Minibinder design against the methyltransferase RsmD

The target is the 16S rRNA (guanine(966)-N(2))-methyltransferase RsmD from an unclassified Candidatus Omnitrophota.

Target sequence: MRILSGELKGRNILSLQGIRPVSERVRKSCFDILGSQVKDKKILDLFAGSGSLGFEAISRGGRECVFIDSQRRVLSVVEKNISCLGLELKTRAYLKDSFQAVKDFSMAKASFDLVFLDPPYYRGMLTKSLQQLGEYDIVSPSGYLVAFCYQKDPFVDEIGGFSLLVNKNYGQTLLLIYRKD

Starting binder: MKLTKEEFNKQFKDLKKQAQDILKKINGLSGKNLSDEDKSLLFAYRFQMDDVYMKMKALEQKWKSQ

Co-folded model of the target and the binder:
Amino acid sequence: MRILSGELKGRNILSLQGIRPVSERVRKSCFDILGSQVKDKKILDLFAGSGSLGFEAISRGGRECVFIDSQRRVLSVVEKNISCLGLELKTRAYLKDSFQAVKDFSMAKASFDLVFLDPPYYRGMLTKSLQQLGEYDIVSPSGYLVAFCYQKDPFVDEIGGFSLLVNKNYGQTLLLIYRKD
Amino acid sequence: MKLTKEEFNKQFKDLKKQAQDILKKINGLSGKNLSDEDKSLLFAYRFQMDDVYMKMKALEQKWKSQ
């Protein structure tokens, strides 16, 4: 797959077989909606996969990105992409369970302006993530949560101190963008 | 935007102080049989150390490029 816009436009992102990334169509639409909200932002890619969301954000002017994935094989691909793209000074990758990572970042007093949530399509995973992000204060004031889920998954307009701004259906994938109150 | 030598030295010294303080906290958790809470705290300090390191690199790049 490739980076769609910004400083790294056209550069390839390595992927793994059996990992289904957000499609180029959905990713393009997501970042078109976000627009300038990406520029100079601290980014967390909490279920990184190949890292396509975080790398696109960096290419479009994001300040830095932290990648989290619980699977060593997946995180090794993210690390290889960091090296191939020359992003060692703007990105960090950690092998960690995503829910534990949120707690640990809170303990570190970390703050992120933009958080991507592309969990496996697993019942309740998105709701659990949103509730946890409301409990552990790691999202900066007026920060955004950008979530991807299955189109028929239930969601609510308000959760954890976040308010839904965008609900866009792409067929099988639903894009939800929340803002911190 | 342009740093003086004095501004660079002051900012770099402050970052070194932050790194030293974080290192003391990491060393205070040295040992076998860390609890789950201690493991989380150790990760938190290491994450903070990585952040200081990235700021030092950014500061050095800014100084060298002007």

The structures and binding effects described here are all computed, and would need confirming by experiment.

Step 1. The starting binder, as first incumbent, receives F43H+F47D on its second helix. F43 lies against target Y94, K96, D104 and F105, while F47 covers target V66, R92, Y94, F105 and A110 and makes a backbone hydrogen bond to R92. My read on this pair is a large predicted loss in affinity. The variant has no reliable placement on the target, plausibly because polar and charged groups cannot replace two phenyl rings on a largely nonpolar patch.

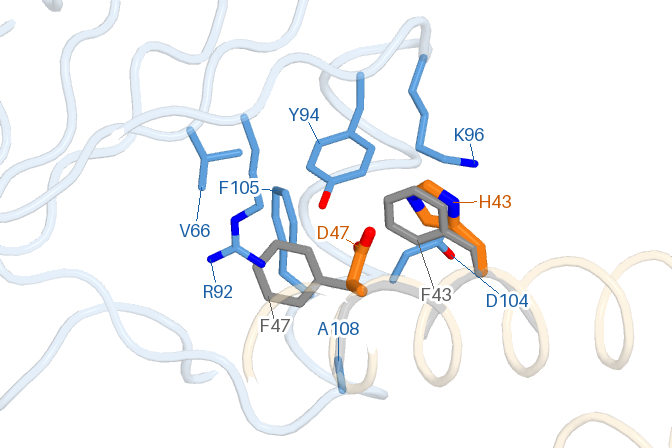
F47D+F43H laid onto the incumbent's pose near target R92, Y94, D104 and F105, with old side chains gray, new ones orange and target residues blue. Throughout, dashed lines are the polar contacts of just the one model drawn; a bond that most other predictions lack is treated as absent in the text.

Step 2. S40G+D51Q changes two polar positions. S40 hydrogen-bonds to target Q100 and D104 and rests on M107; D51 forms a salt bridge with target R92 but sits near the like-charged E64. The variant's predicted grip loosens. G40 and Q51 only graze the target, and binder F47 loses its packing and backbone bond with target R92. The missing serine hydroxyl is a likely cost, though the two mutations cannot be separated.

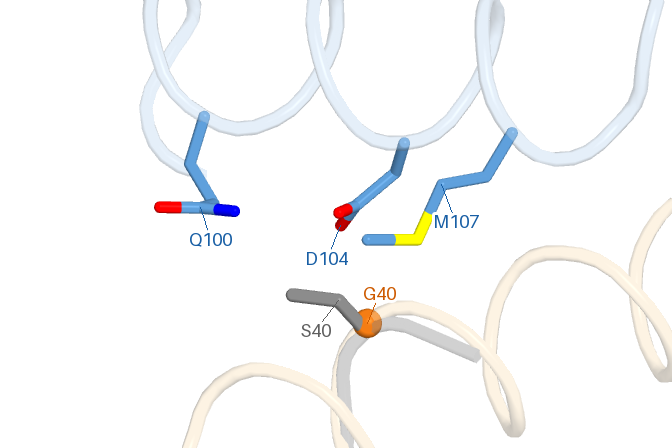
S40G beside target Q100, D104 and M107.

Step 3. Q48N+D51G shortens Q48, which touches target A108 and hydrogen-bonds to its backbone, and removes the aspartate near target R92 and E64. With these mutations, the modelled interaction is reinforced, and the variant becomes the incumbent. N48 keeps the backbone bond, while G51 hardly reaches R92. Relief of repulsion from E64 may outweigh the lost salt bridge. D51Q also removes that charge, so this explanation requires that S40G, or the glutamine itself, masks the benefit in step 2.

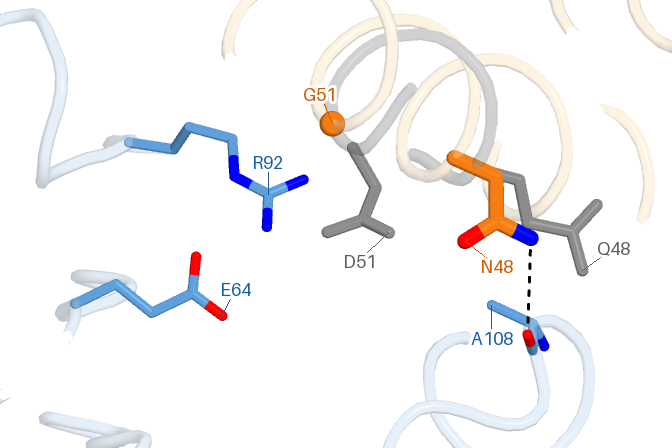
Q48N+D51G with target E64, R92 and A108.

Step 4. S40D+N48D puts acids in place of the serine bonded to target Q100 and D104 and the asparagine bonded to the backbone of target A108. I read the prediction as a steep drop in affinity. No dependable bound arrangement emerges. D40 would probably repel target D104, and D48 lacks the amide that can donate a hydrogen bond to a backbone carbonyl.

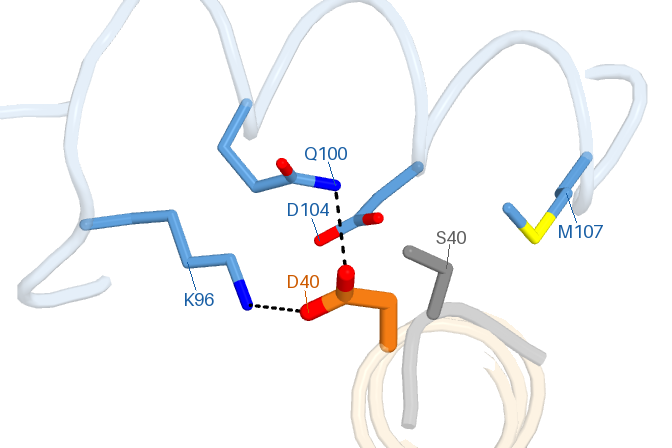
S40D near target K96, Q100, D104 and M107.

Step 5. F43K+Q61L replaces the ring lying against target Y94, K96, D104 and F105, along with a glutamine that just brushes target L89. The computed grip loosens greatly. The binder's position is too uncertain for new contacts to be read. F43K is the likelier cause, since it trades an extensively packed ring for a flexible positive charge near target K96.

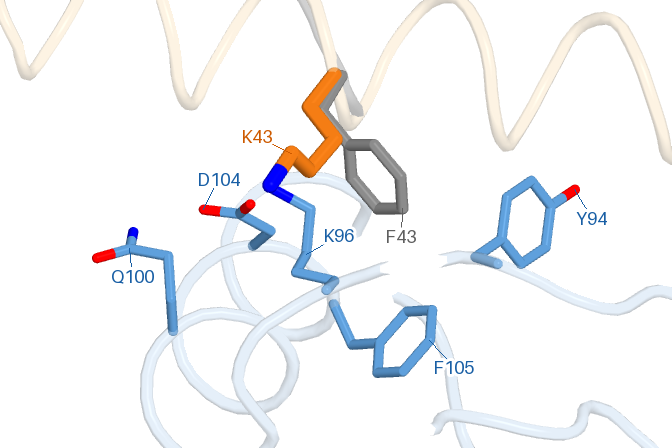
F43K superimposed on the incumbent's pose, with target Y94, K96, D104 and F105.

Step 6. E37D+F47E alters E37, at the fringe of target M107, and F47, which sits on target V66, R92, Y94 and F105. Due to this pair, the predicted interaction is severely undermined. E47 gains a salt bridge with R92 and still meets Y94 and F105, but leaves V66; D37 now leans on M107. Nearby packing shifts: binder A44 exchanges target M107 and A108 for F105, and binder N48 loses its hydrogen bond. An ion pair apparently cannot repay the cost of putting charge in this nonpolar site.

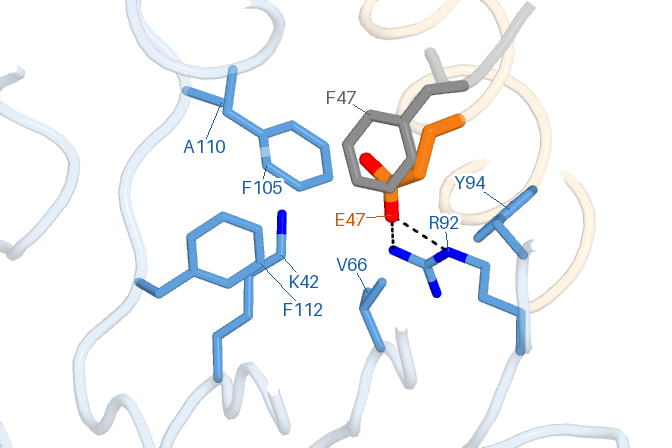
F47E among target V66, R92, Y94, F105 and F112.

Step 7. F43V+F47W shrinks the residue beside target K96 and D104 and enlarges the one over target V66 and R92. My read is that predicted affinity falls a long way. The complex has no trustworthy geometry, so the cause is unclear. Valine may be too short to span the first site, tryptophan may crowd the second, or both may be true.

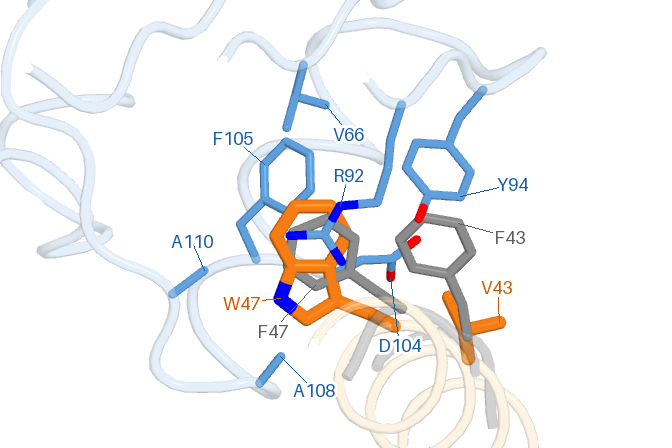
F47W+F43V with target V66, R92, Y94, D104 and F105.

Step 8. F43Y+M54Y introduces tyrosine at F43, next to target Y94 and F105, and at M54, which lies along target K90 and R92. The variant's modelled grip slackens sharply, and no convincing docked position is found. A hydroxyl at the tip of ring 43 might be buried without a partner, or a rigid ring at 54 might fit less easily than the flexible methionine.

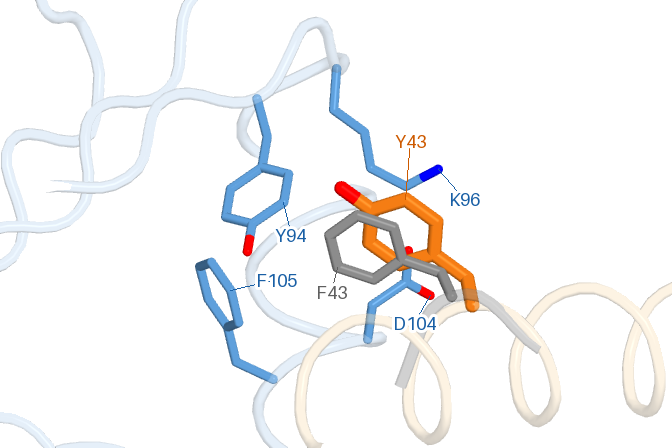
F43Y facing target Y94, K96, D104 and F105.

Step 9. E37D+F43L shortens the acid that skims target M107 and puts an aliphatic group in place of the ring against target Y94 and F105. As a result, the computed interaction is badly weakened. There is no reliable pose to inspect. Since E37 contributes so little contact, suspicion falls on leucine, which suggests that position 43 needs a broad, flat face as well as hydrophobicity.

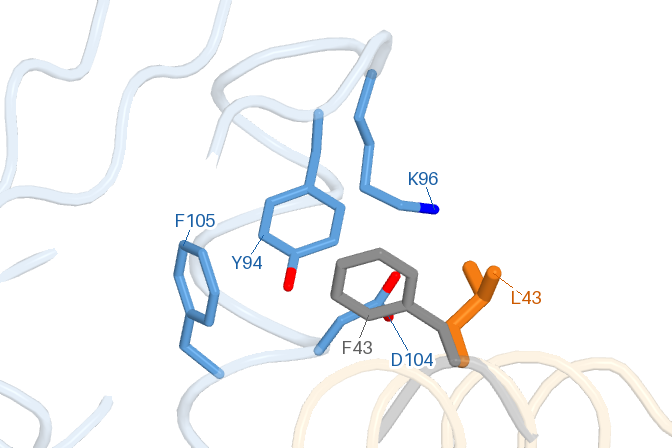
F43L placed on the incumbent's pose, near target Y94, K96, D104 and F105.

Step 10. S40H+F47Y exchanges the serine bonded to target Q100 and D104 and adds a hydroxyl to the ring on target V66, R92, Y94 and F105. Here I read probably no real difference in predicted affinity, and the incumbent stays. H40 keeps both hydrogen bonds. Y47 preserves the ring's packing, reaches target A110 and adds a hydrogen bond to R92, while binder F43 loses touch with target F105. Both replacements seem to retain the essential chemistry, although opposing effects could be cancelling.

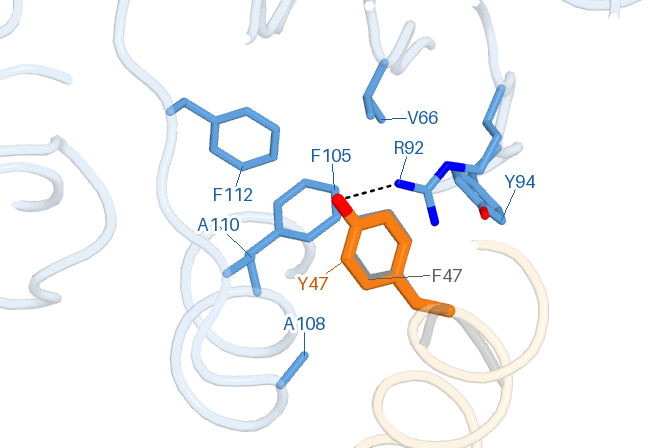
F47Y among target V66, R92, Y94, F105 and A110.

Step 11. E37D+F47L trims the acid near target M107 and replaces the ring that spans target V66, R92, Y94 and F105. The expected grip becomes far looser. D37 remains marginal. L47 retains Y94, F105 and the backbone bond to R92, but no longer packs against V66 or R92, and binder F43 slips off F105. Leucine probably fills too little of the space that an aromatic ring covers.

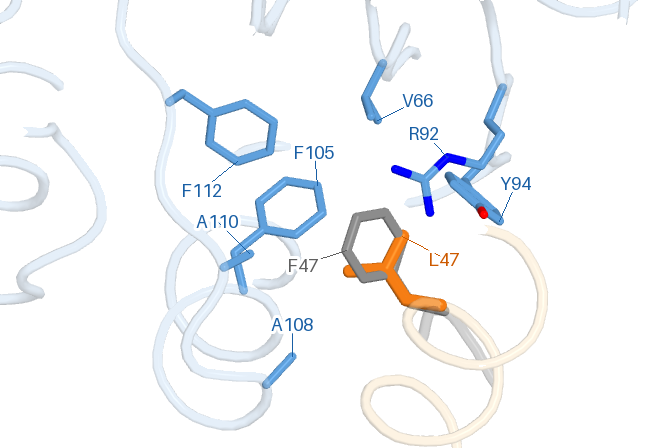
F47L with target V66, R92, Y94 and F105.

Step 12. E37G+S40R removes a side chain that scarcely meets target M107 and replaces the serine bonded to target Q100 and D104. Owing to these mutations, the modelled interaction is undermined. G37 stays peripheral, and R40 lies against D104 and M107 without making either hydrogen bond. Opposite charge would seem to suit D104, but arginine is probably too long to place its donors where the serine hydroxyl sits.

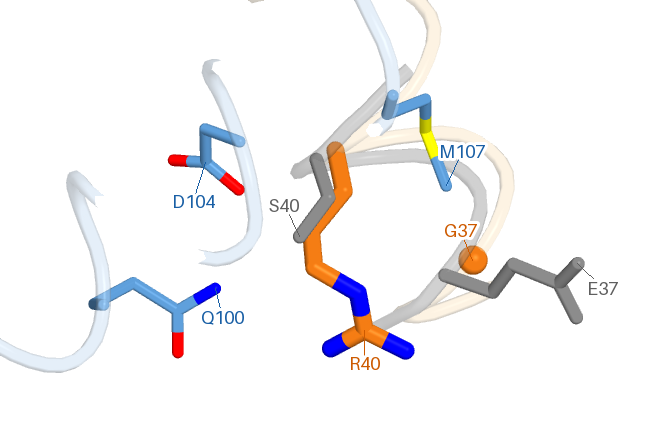
S40R+E37G beside target Q100, D104 and M107.

Step 13. S40N+F43N installs amides at two positions that share target D104, with S40 also bonding to target Q100 and F43 contacting target Y94, K96 and F105. My reading is a major loss of predicted affinity. The variant cannot be placed with confidence. Asparagine could in principle hydrogen-bond from position 40, so removal of the aromatic surface at 43 is the more plausible cause.

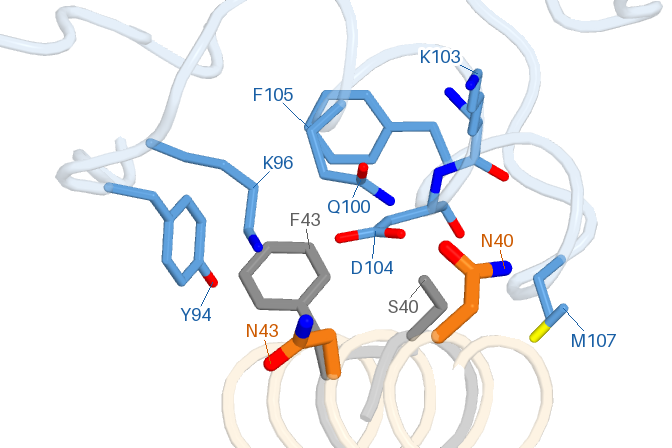
S40N+F43N overlaid on the incumbent's pose, with target Y94, Q100, D104, F105 and M107.

Step 14. S40K+Q61V changes opposite ends of the interface: the serine that links target Q100 and D104, and the glutamine at the edge of target L89. The predicted grip loosens drastically. K40 rests on target M107 with both hydrogen bonds gone, and V61 only grazes L89. Those lost bonds probably matter, and valine's low helix propensity may add to the cost, but the contacts alone do not explain so large a drop.

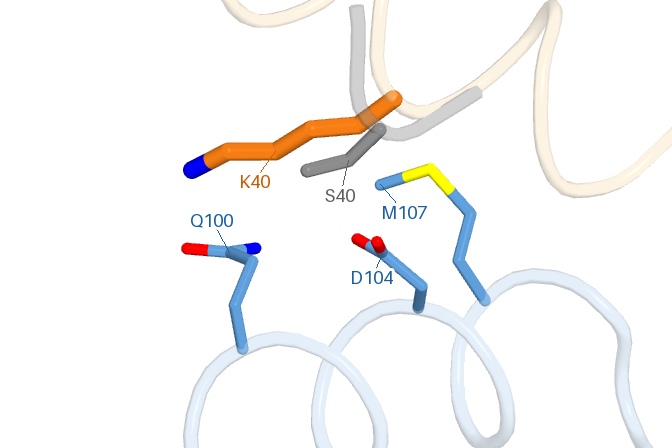
S40K near target Q100, D104 and M107.

Step 15. S40R+M54K puts positive charges at S40, the partner of target Q100 and D104, and at M54, which leans on target K90 and R92. Due to the pair, the computed interaction is weakened. R40 touches D104 but again forms neither bond. K54 hydrogen-bonds to the backbone of target E88 and T91 and packs against L89 and R92. The outcome resembles step 12, so these new contacts apparently fail to offset the loss at position 40.

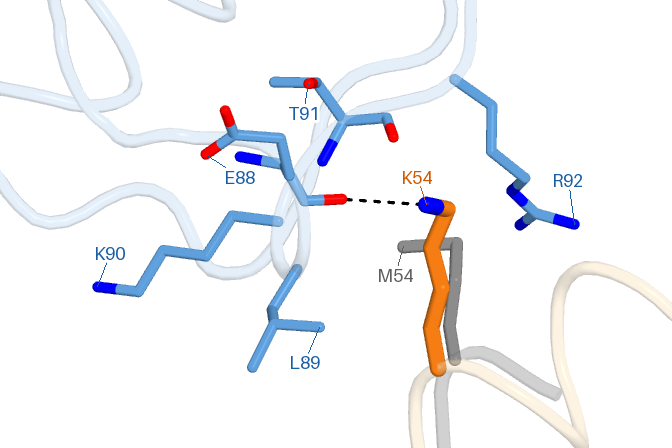
M54K along target E88, L89, K90, T91 and R92.

Step 16. F43Y+F47I changes both phenylalanines that share target Y94 and F105. My read on the combination is much lower predicted affinity, and no credible binding mode is available to explain it. Isoleucine may underfill site 47, as leucine seems to. Tyrosine at 43 has now appeared in two poor variants, each with another mutation that could be responsible.

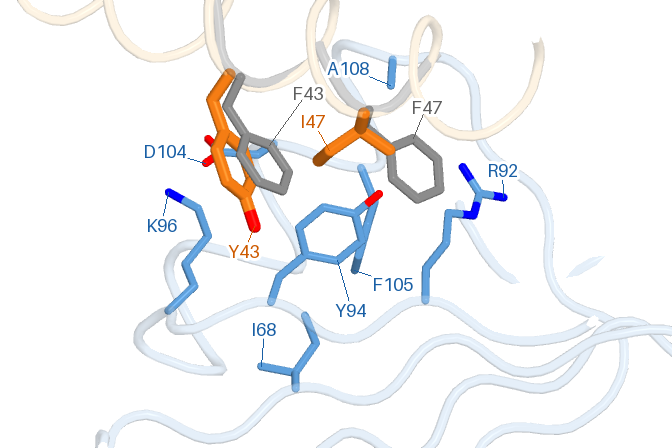
F47I+F43Y set onto the incumbent's pose, with target I68, R92, Y94, D104 and F105.

Step 17. G51S+M54D adds a small side chain at G51, which lightly touches target R92, and replaces the methionine lying on target K90 and R92. The variant's modelled hold loosens greatly. This happens even though S51 hydrogen-bonds to R92, D54 forms a salt bridge with it, and binder D50 gains contact with it too. Polar links that compete with water may be worth less than the methionine's packing, and an acid near target E64 could bring back repulsion.

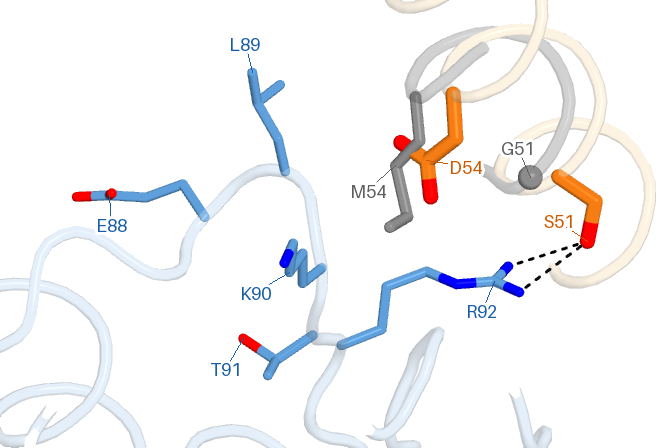
M54D+G51S beside target L89, K90, T91 and R92.

Step 18. F43W+Y53K enlarges the ring against target Y94, K96, D104 and F105 and replaces Y53, which has no consistent contact with the target. Due to these mutations, the predicted interaction is reinforced, and the variant becomes the incumbent. W43 meets the same target residues, while K53 likewise has no steady partner. The wider indole probably covers the patch more fully, although an indirect contribution from Y53K cannot be excluded.

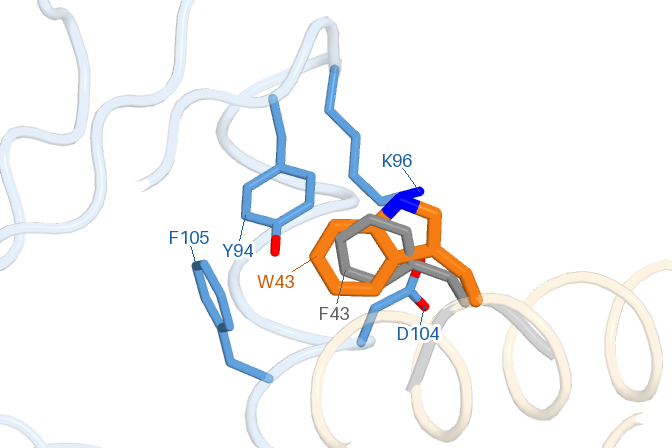
F43W against target Y94, K96, D104 and F105.

The best design overall is the step 18 variant, which carries F43W+Q48N+D51G+Y53K. It is predicted to bind far better than the starting binder, and its interface is modelled with confidence.

Final binder: MKLTKEEFNKQFKDLKKQAQDILKKINGLSGKNLSDEDKSLLWAYRFNMDGVKMKMKALEQKWKSQ

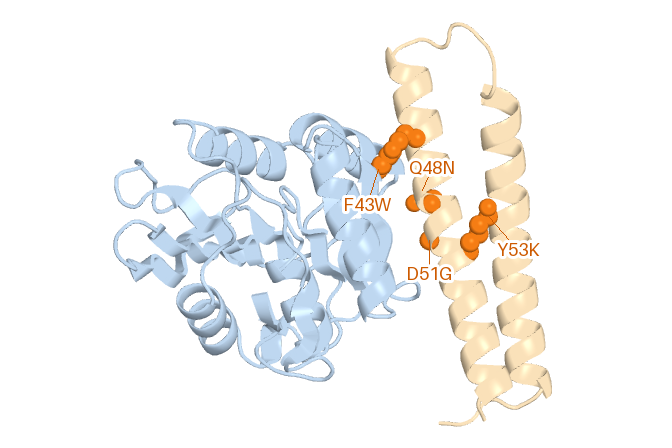
The whole final complex, with the target pale blue, the binder pale orange and side chains that differ from the start shown as orange spheres.

Against this target, the predictions favor a helix that presents aromatic side chains at binder positions 43 and 47 to the patch around target Y94 and F105. Position 43 does best as tryptophan and also works as phenylalanine. Position 47 suits phenylalanine, with tyrosine apparently tolerated. Every variant with an aliphatic, charged or small polar residue at either site fares much worse, as do those carrying Y43 or W47. Because all mutations come in pairs, these individual preferences remain inferences.

Around that core, the predictions favor compact, neutral hydrogen bonders: serine or perhaps histidine at binder position 40 for target Q100 and D104, and an amide at 48 for the backbone of target A108. Binder L41 and A44 supply nonpolar contact with target M107, and binder D50 bonds to target Y94, though none of these is varied. Farther along, binder M54 lies over target L89, K90 and R92, with binder K57 and Q61 also resting on L89, and the best design leaves position 51 small and uncharged. The predictions argue against long basic side chains at 40, against acids at 40, 47, 48 or 54, and against giving up nonpolar packing to gain a salt bridge with target R92.